# Reading an Antibody Interface on a DUF1811 Family Protein

The surface covered by this antibody is a face of a DUF1811 family protein from Thermicanus, where helices, strands and loops together present tryptophans, basic side chains and a few acids. The target and the starting antibody Fv, with its heavy and light chains, were as follows.

Target sequence: MQKRFSQYTKEELKEEANRLKEELTKTRAEGEHSRANVLEKRYYLALSYLKDPGEILPGVTYSILGDGRELMVEWIDGVMAWGYLYGDRSGEKVAFPIGQLAPKRTCRHH

Starting design: VH: EVQLVESGGGLVQPGGSLRLSCAASEFTFSDYRMSWVRQAPGKGLEWVSVIFTNGTTFYADSVKGRFTISRDNSKNTLYLQMNSLRAEDTGVYYCARSDDEVIDYWGQGTLVTVSS VL: DIQMTQSPSSLSASVGDRVTITCQASQDVDIDLNWYQQKPGKAPKLLIFDFYAPDTGVPSRFSASGSGTDFTFTISSLQPEDIATYYCHQGYKFPWTFGQGTRLEIK

Predicted structure:
């Protein structure tokens, strides 16, 4: 029986995230790119339910893991960070799971 | 279990106004994104509007400027104010709860008929 | 806007038949493709979310697959209670859009 990640316990989420990461690695090695993209998105979504939403701050720009682009976060709704892609002037709002966001790299000093 | 109960539908003349309500229960209403979805008689589903937990809204082009979605979290109630109604607005209006990008619960619907 | 094109628009099949419905998006919808069932006179009900994941309590005869822009919904062995209209839905970008629906009847 499948359920939405919002209904998982933390232990179930950890198990599923590990399973997804293992399956993603195998699927990439097999060259199944479309299926790998789906697995990767589900992996980030599972990680998002393990993350404290307060770690992602409105008004801050984050790197989008596996994407190369950056998201200027305007608000959080559930586990999704909403905002706009950095440098995009269209006004289009987009969302990414908070588990896919990382702090921007800073100037090297370590 | 999640309950969504729409009310306020009825017969109205073109150019008129109507206000729909949706009473929500058995979940923390303020934590959820809420939508209205409508269905003209014998036709398919059409998303109308959404309101996010922070109050941000989006509308289908067909209703922009005429419809206003709102919520009152203290009353667990979603609203749709419909102004300047047209015959093509006729249909059943569903209150919908979203779990992220998925509509996971639907109300029973309330019928709006716009006719002379 | 992302246009969702569903095929066929109506379908007649016998109990026990395998039924396939397709849905095509005008652009990539990431994983935000969902399927809803609407029985006559009733509200829609979520069946499958995120391309392929059945909701709680959905019978195993219901499945879905696809990626990017091309999606398939399958009933492996049609039952009398499966008479309904089925809709695909993209939740990726506003405005959210549905396919026009597939009305399924029993022969």
């Amino acid at each position: 029986m499948q359920k939405r990640f919002s209904q998982y316990t933390k232990e179930e989420l950890k198990e599923e995230a590990n399973r997804l990461k293992e399956e993603l690695t195998k699927t990439r090695a097999e060259g199944e790119h479309s299926r790998a993209n789906v697995l990767e998105k589900r992996y980030y979504l599972a990680l998002s339910y393990l993350k404290d939403p307060g770690e992602i701050l409105p008004g801050v720009t984050y790197s989008i893991l596996g994407d190369g682009r950056e998201l200027m976060v305007e608000w959080i709704d559930g586990v999704m960070a909403w905002g706009y892609l950095y440098g995009d002037r269209s006004g289009e709002k987009v969302a990414f799971p908070i588990g896919q966001l990382a702090p921007k790299r800073t100037c090297r000093h370590h | 279990e999640v309950q969504l109960v729409e009310s306020g539908g009825g017969l109205v003349q073109p150019g008129g106004s109507l206000r729909l309500s949706c009473a929500a229960s058995e979940f923390t209403f303020s934590d959820y994104r809420m939508s209205w979805v409508r269905q003209a008689p014998g036709k398919g589903l059409e998303w109308v509007s959404v309101i996010f937990t922070n109050g941000t809204t989006f509308y289908a082009d067909s209703v922009k400027g005429r419809f206003t979605i709102s919520r009152d979290n203290s009353k667990n109630t979603l609203y749709l104010q419909m102004n300047s109604l047209r015959a093509e607005d006729t249909g059943v209006y569903y209150c919908a709860r979203s779990d992220d990008e998925v509509i996971d619960y639907w109300g029973q619907g309330t019928l709006v008929t716009v006719s002379s | 806007d992302i246009q969702m094109t569903q095929s066929p628009s109506s379908l007649s099949a016998s109990v026990g038949d395998r039924v396939t419905i397709t849905c095509q998006a005008s652009q990539d919808v990431d994983i935000d493709l969902n399927w809803y069932q609407q029985k006559p006179g009733k509200a829609p009900k979520l069946l499958i979310f995120d391309f392929y994941a059945p909701d709680t309590g959905v019978p195993s005869r219901f499945s879905a697959s696809g990626s990017g822009t091309d999606f398939t919904f399958t009933i492996s062995s049609l039952q009398p209670e499966d008479i309904a209209t089925y809709y695909c839905h993209q939740g990726y970008k506003f405005p959210w859009t549905f396919g026009q629906g597939t009305r399924l009847e029993i022969k």

Residues are numbered sequentially along each chain, not by an antibody scheme. Structures and outcomes alike were computed, not measured: each verdict on binding is a prediction resting on a modelled interface.

In the starting model, the heavy chain covered the target strands. Heavy Phe52 lay against target Trp75, Asp77 and Trp82, while heavy Arg33 formed a salt bridge with target Asp77. Heavy Asp99 and Asp104 and light Asp55 all paired with target Arg4, in a loop. The light chain leaned on a helix, with light Ile31, Phe51 and Tyr52 against target Val38, and its Lys93 paired with target Glu92. In each step below, mutations were made to the template, the best design so far.

## Step 1: heavy Phe52Ile / light Thr56Arg

Heavy Phe52, in CDR-H2, packed against target Trp75, Asp77 and Trp82. Light Thr56, in CDR-L2, only grazed target Met1, Gln2, Lys3 and Gln7. With both mutations, the modelled interaction got much weaker, and the template stayed as it was. The model gave no reliable placement for either new side chain. One possible factor is charge, since light Arg56 would bring a positive group towards target Lys3, but the two mutations cannot be separated.

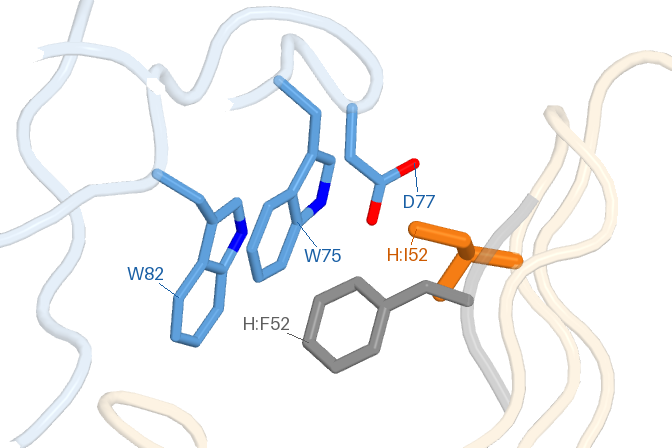
Heavy Phe52Ile beside target Trp75, Asp77 and Trp82, with the old side chain in gray, the new one in orange and the target's residues in blue. Each close-up shows one of several predicted models, with close polar atoms joined by dashes; the discussion ignores those that don't recur across predictions.

## Step 2: heavy Phe58Ile / heavy Asp104Ser / light Asp55Phe

Heavy Phe58 packed on target Lys93. Heavy Asp104, in CDR-H3, and light Asp55, in CDR-L2, each formed a salt bridge with target Arg4. The triple mutant was predicted to interact far more weakly, so none of its mutations was kept. Its new contacts could not be read with confidence. The likely reason is the removal of two negative charges facing target Arg4, though heavy Phe58Ile may have contributed.

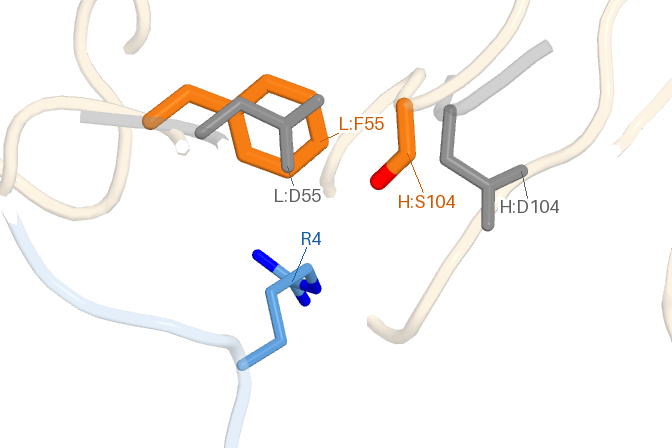
Light Asp55Phe and heavy Asp104Ser beside target Arg4.

## Step 3: heavy Thr53Arg / light Pro54Leu / light Tyr92Phe

Heavy Thr53, in CDR-H2, lightly touched target Ile76 and Asp77. Light Pro54 packed on target Gln2, and light Tyr92, in CDR-L3, had no lasting contact. Together the mutations made the modelled interaction stronger, and all three entered the template. Heavy Arg53 now packed on target Asp77 and formed a salt bridge with it. Light Leu54 shared a backbone-to-backbone hydrogen bond with target Gln2, and light Phe92 lightly touched target Ala95. The new opposite-charge pair at Asp77 probably helped, but the gain belongs to the set.

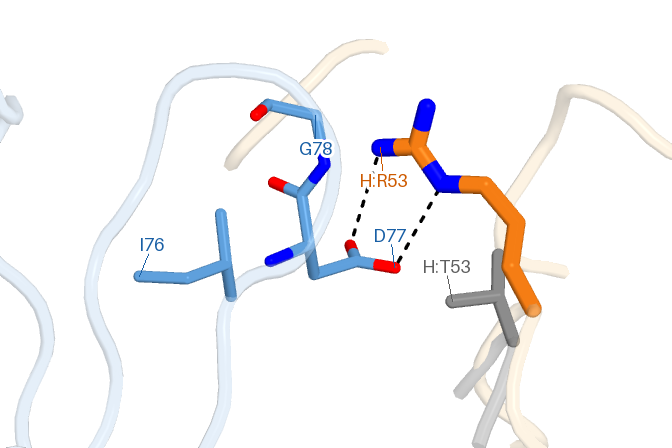
Heavy Thr53Arg beside target Ile76, Asp77 and Gly78.

## Step 4: light Lys93Arg

Light Lys93, in CDR-L3, packed on target Glu92 and Val94 and formed a salt bridge with Glu92. Replacing it with arginine left the modelled interaction essentially unchanged, and the template kept lysine. Light Arg93 made the same contacts as its predecessor. Both side chains are positively charged, which probably explains the tie.

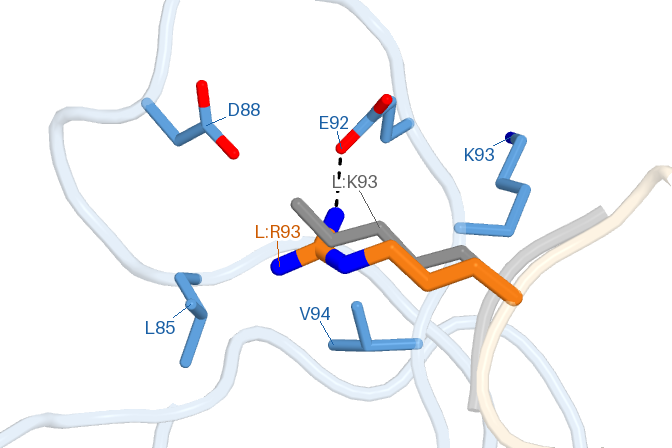
Light Lys93Arg beside target Leu85, Asp88, Glu92, Lys93 and Val94.

## Step 5: heavy Asn54Phe / heavy Phe58Leu / light Phe92Tyr

Heavy Asn54 brushed target Trp75, heavy Phe58 packed on target Trp75 and Lys93, and light Phe92 lightly touched target Ala95. The modelled interaction became weaker with this trio, and the template was unchanged. Heavy Phe54 only brushed target Ile76, and heavy Leu58 had no lasting contact. Light Tyr92 packed on target Phe96, while heavy Glu101 moved against target Met80. The contact lost at heavy 58 may account for part of the decline, but the three mutations were not tested apart.

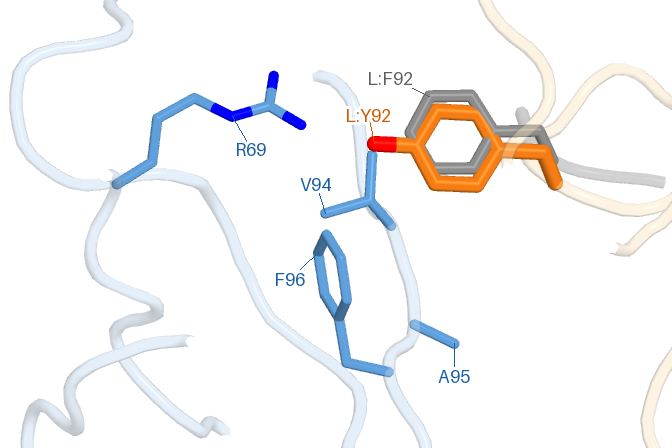
Light Phe92Tyr beside target Arg69, Val94, Ala95 and Phe96.

## Step 6: heavy Arg33Met / heavy Arg53Lys

Heavy Arg33, in CDR-H1, formed a salt bridge with target Asp77 and packed on target Trp82. Heavy Arg53 also packed on Asp77 and formed a salt bridge with it. After the double mutation, the interaction was modelled as weaker, and both arginines stayed in the template. Heavy Lys53 preserved its predecessor's contacts, but heavy Met33 only touched Asp77 lightly. Light Leu54 lost its backbone hydrogen bond with target Gln2, despite some new contacts from heavy Glu101 and light Asp28. Uncharged methionine cannot replace the salt bridge of Arg33, which is the likeliest reason.

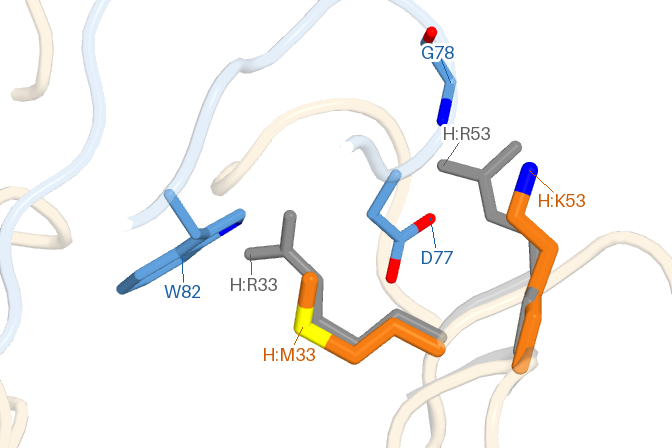
Heavy Arg53Lys and heavy Arg33Met beside target Asp77, Gly78 and Trp82.

## Step 7: heavy Arg33Pro / light Phe51Met

Heavy Arg33 held the same salt bridge with target Asp77 and packing on Trp82. Light Phe51, in CDR-L2, packed on target Val38. This pair made the modelled interaction much weaker, so neither mutation was carried forward. The predicted arrangement was too uncertain to describe new contacts. Proline, like methionine, has no charge to offer Asp77, a probable factor, although the share due to light Phe51Met is unknown.

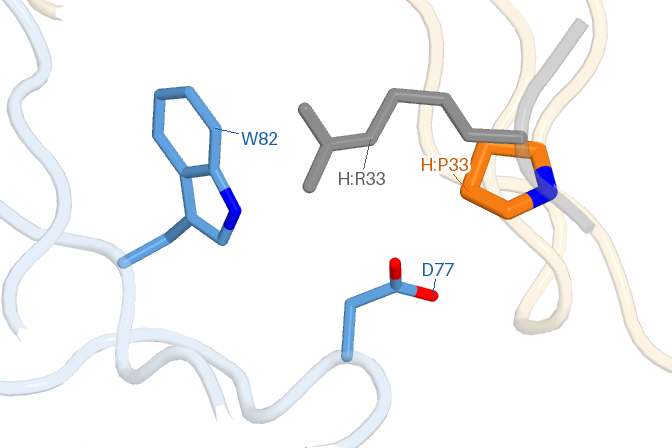
Heavy Arg33Pro beside target Asp77 and Trp82.

## Step 8: heavy Glu101Leu / light Ala53Thr

Heavy Glu101, in CDR-H3, made only slight contact with target Met80, Trp82 and Ala95. Light Ala53, in CDR-L2, did the same with target Gln2 and Arg42. The modelled interaction got stronger, and both mutations joined the template. Heavy Leu101 packed on target Leu45 and Met80, and light Thr53 formed a hydrogen bond to target Arg42. Some contacts elsewhere were lost, including that of heavy Arg33 with Trp82. A nonpolar side chain probably suits this largely nonpolar patch better than a charged one, but light Thr53 may share the credit.

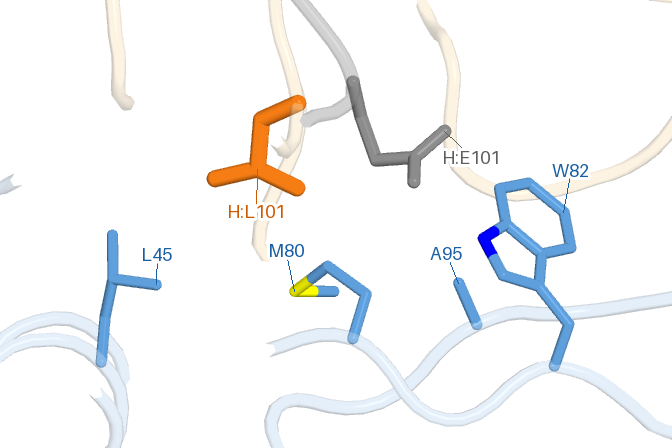
Heavy Glu101Leu beside target Leu45, Met80, Trp82 and Ala95.

## Step 9: heavy Leu101Ile

Heavy Leu101 now packed on target Leu45 and Met80. Isoleucine in its place brought no real change in the modelled interaction, and leucine remained in the template. Heavy Ile101 packed on the same two residues. The two side chains are similar in size and equally nonpolar, which probably explains the result.

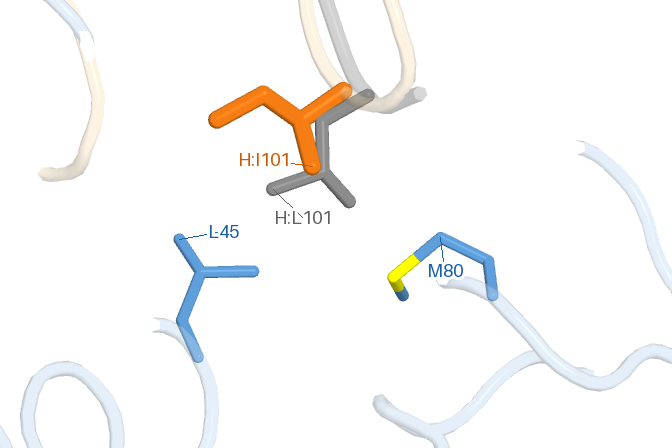
Heavy Leu101Ile beside target Leu45 and Met80.

## Step 10: heavy Phe52Met / heavy Asp100Tyr

Heavy Phe52 still packed on target Trp75, Asp77 and Trp82. Heavy Asp100, in CDR-H3, hydrogen-bonded to target Tyr49 and to the backbone of target Val79, and packed on Tyr49, Gly78 and Val79. With the two mutations, the modelled interaction was much weaker, and the template kept both original residues. No dependable new contacts emerged. Tyrosine is far larger than aspartate and may not fit so close to the target, but heavy Phe52Met could equally be responsible.

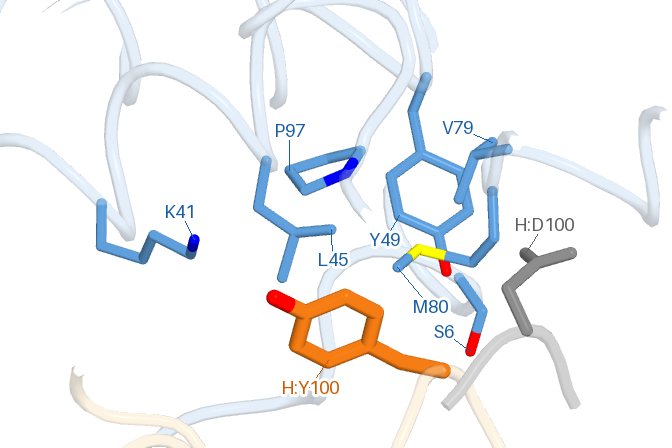
Heavy Asp100Tyr beside target Ser6, Lys41, Leu45, Tyr49, Val79, Met80 and Pro97.

## Step 11: light Lys93Arg

The mutation from step 4 was made again, now on a template carrying heavy Leu101 and light Thr53. Light Lys93 formed a salt bridge with target Glu92 and packed on target Val94. This time the modelled interaction got stronger, and light Arg93 entered the template. It formed salt bridges with both target Asp88 and Glu92, despite lying near the like-charged Arg69. The added pairing with Asp88, absent in step 4, probably explains the difference.

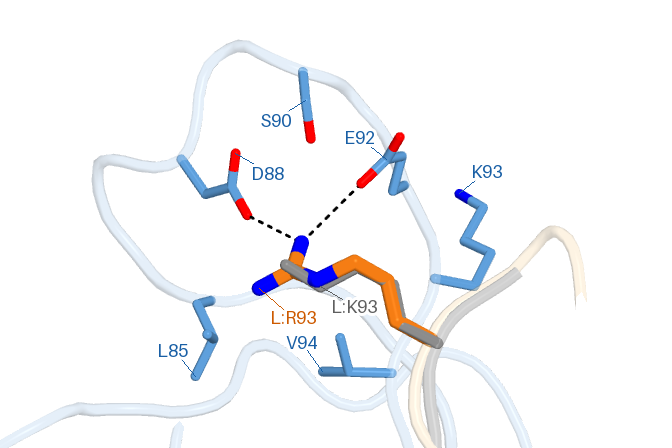
Light Lys93Arg beside target Leu85, Asp88, Ser90, Glu92, Lys93 and Val94.

## Step 12: heavy Phe58Trp / light Phe92Asp

Heavy Phe58 packed on target Trp75 and Lys93. Light Phe92 packed on target Val94 and Phe96 and shared a backbone-to-backbone hydrogen bond with target Ala95. The double mutant's modelled interaction was much weaker, and the template did not change. Heavy Trp58 kept the old contacts, whereas light Asp92 barely reached Ala95, and light Arg93 lost its salt bridge with Asp88. Suspicion falls on the charged aspartate in a nonpolar setting, although the pair was not split.

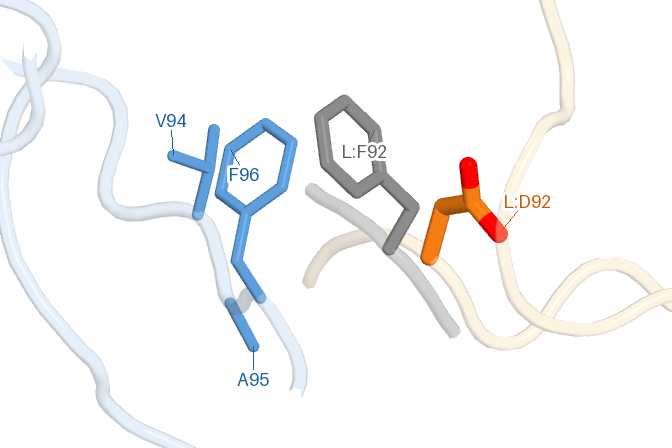
Light Phe92Asp beside target Val94, Ala95 and Phe96.

## Step 13: light Asp30Ser / light Tyr52Glu

Light Asp30, in CDR-L1, formed salt bridges with target Lys41 and Arg69, but also lay near the like-charged Asp67. Its backbone hydrogen-bonded to Lys41, and it packed on target Phe96. Light Tyr52, in CDR-L2, packed on target Val38 and Arg42. The modelled interaction became stronger, and the template took up both mutations. Light Ser30 kept only slight contact with Lys41 and Phe96, while light Glu52 formed a salt bridge with target Arg35. That new charge pair is a plausible source of the gain, though the mutations came together.

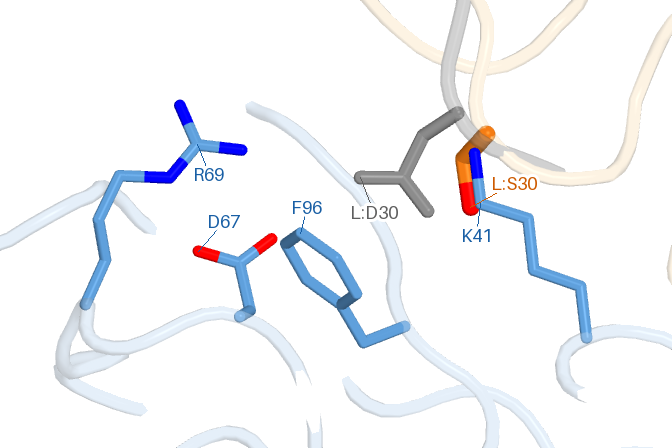
Light Asp30Ser beside target Lys41, Asp67, Arg69 and Phe96.

## Step 14: heavy Phe52Tyr / heavy Arg53His

Heavy Phe52 packed on target Trp75, Asp77 and Trp82, and its neighbour heavy Arg53 packed on and formed a salt bridge with Asp77. Changing both made the modelled interaction much weaker, and the template retained Phe52 and Arg53. The new side chains had no trustworthy placement. Histidine is less reliably charged than arginine, so a poorer pairing with Asp77 may be involved; the effect of tyrosine remains unresolved.

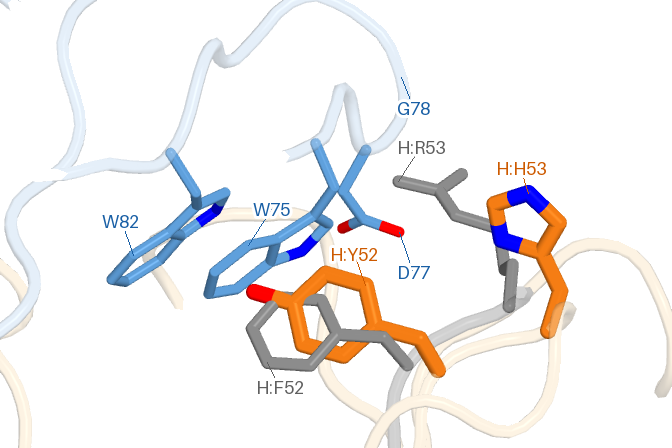
Heavy Phe52Tyr and heavy Arg53His, laid onto the earlier design's pose, beside target Trp75, Asp77, Gly78 and Trp82.

## Step 15: heavy Phe58Leu / light Asp32Phe

Heavy Phe58 packed on target Trp75 and Lys93. Light Asp32, in CDR-L1, had no lasting contact. Together these mutations gave a stronger modelled interaction, and both were adopted. Heavy Leu58 kept only the packing on Lys93, while light Phe32 packed on target Met80 and Pro97. Light Asp50 lost its salt bridge with target Arg42. The new nonpolar contact from Phe32 probably outweighed such losses, but this step alone could not show which mutation mattered.

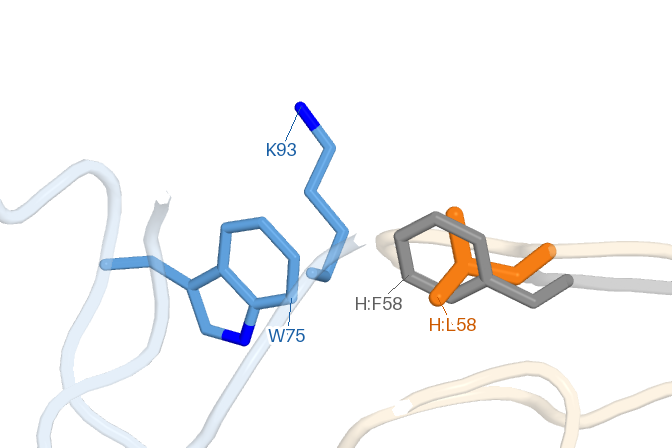
Heavy Phe58Leu beside target Trp75 and Lys93.

## Step 16: light Phe32Asp

This mutation restored aspartate at light 32 while leaving heavy Leu58 in place. Light Phe32 had packed on target Met80 and Pro97. The modelled interaction got weaker, so phenylalanine stayed. Light Asp32 again had no lasting contact, and heavy Leu101 lost its packing on target Trp82, although heavy Leu58 regained Trp75. The likely reason is the loss of a nonpolar side chain from a nonpolar patch, here isolated in a single mutation.

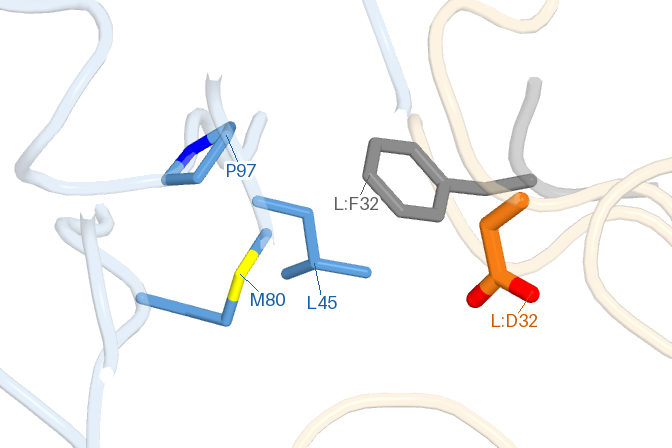
Light Phe32Asp beside target Leu45, Met80 and Pro97.

## The Best Design

The best design was the template from step 15, with a modelled interaction much stronger than that of the starting design. It carried heavy Thr53Arg, Phe58Leu and Glu101Leu, and light Asp30Ser, Asp32Phe, Tyr52Glu, Ala53Thr, Pro54Leu, Tyr92Phe and Lys93Arg.

Final design: VH: EVQLVESGGGLVQPGGSLRLSCAASEFTFSDYRMSWVRQAPGKGLEWVSVIFRNGTTLYADSVKGRFTISRDNSKNTLYLQMNSLRAEDTGVYYCARSDDLVIDYWGQGTLVTVSS VL: DIQMTQSPSSLSASVGDRVTITCQASQDVSIFLNWYQQKPGKAPKLLIFDFETLDTGVPSRFSASGSGTDFTFTISSLQPEDIATYYCHQGFRFPWTFGQGTRLEIK

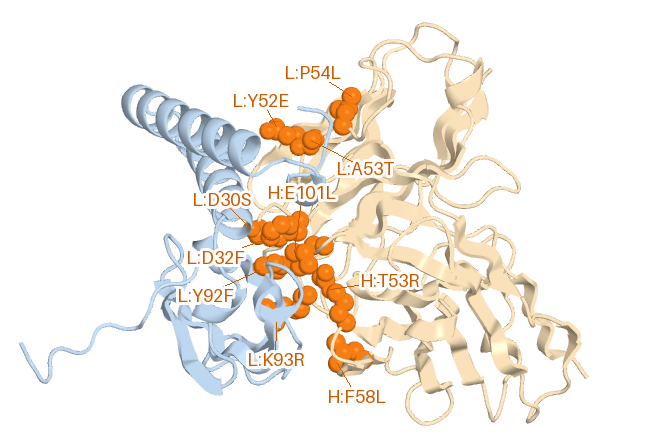
The whole final complex, with the target in pale blue, the binder in pale orange and the side chains that differ from the start as orange spheres.

## What This Target Wants from a Binder

The predictions favored positive charge opposite target Asp77, supplied by heavy Arg33 and Arg53. Every set that replaced Arg33 lost strength. Lysine at heavy 53 kept the contacts, but was tested only alongside the loss of Arg33. Between target Trp75 and Trp82, heavy Phe52 was the safest choice: isoleucine, methionine and tyrosine all appeared in much weaker variants, though always with a partner mutation.

Around target Met80, nonpolar side chains were favored. Light Phe32 has the clearest support, since its reversal was tested alone. At heavy 101, leucine and isoleucine were interchangeable, while leucine's advantage over glutamate was seen only together with light Ala53Thr. Light Phe92 suited the neighbouring Val94 and Phe96, and aspartate there is best avoided, with the caveat that it too was tested in a pair.

Charge should be matched locally. Target Arg4 called for acids, provided by heavy Asp99 and Asp104 and light Asp55, and light Glu52 probably served Arg35 in the same way. At light 93, arginine was favored once it could reach both Asp88 and Glu92, and merely equalled lysine when it could not. The same mutation can thus have a different value in a different template.

Heavy 58 remains open: leucine appeared in both a weaker and a stronger combination. Overall, the predictions favor keeping the arginines facing Asp77, the acids facing Arg4 and the nonpolar contacts around Met80, and avoiding changes that remove a charge partner or place a charge in a nonpolar patch.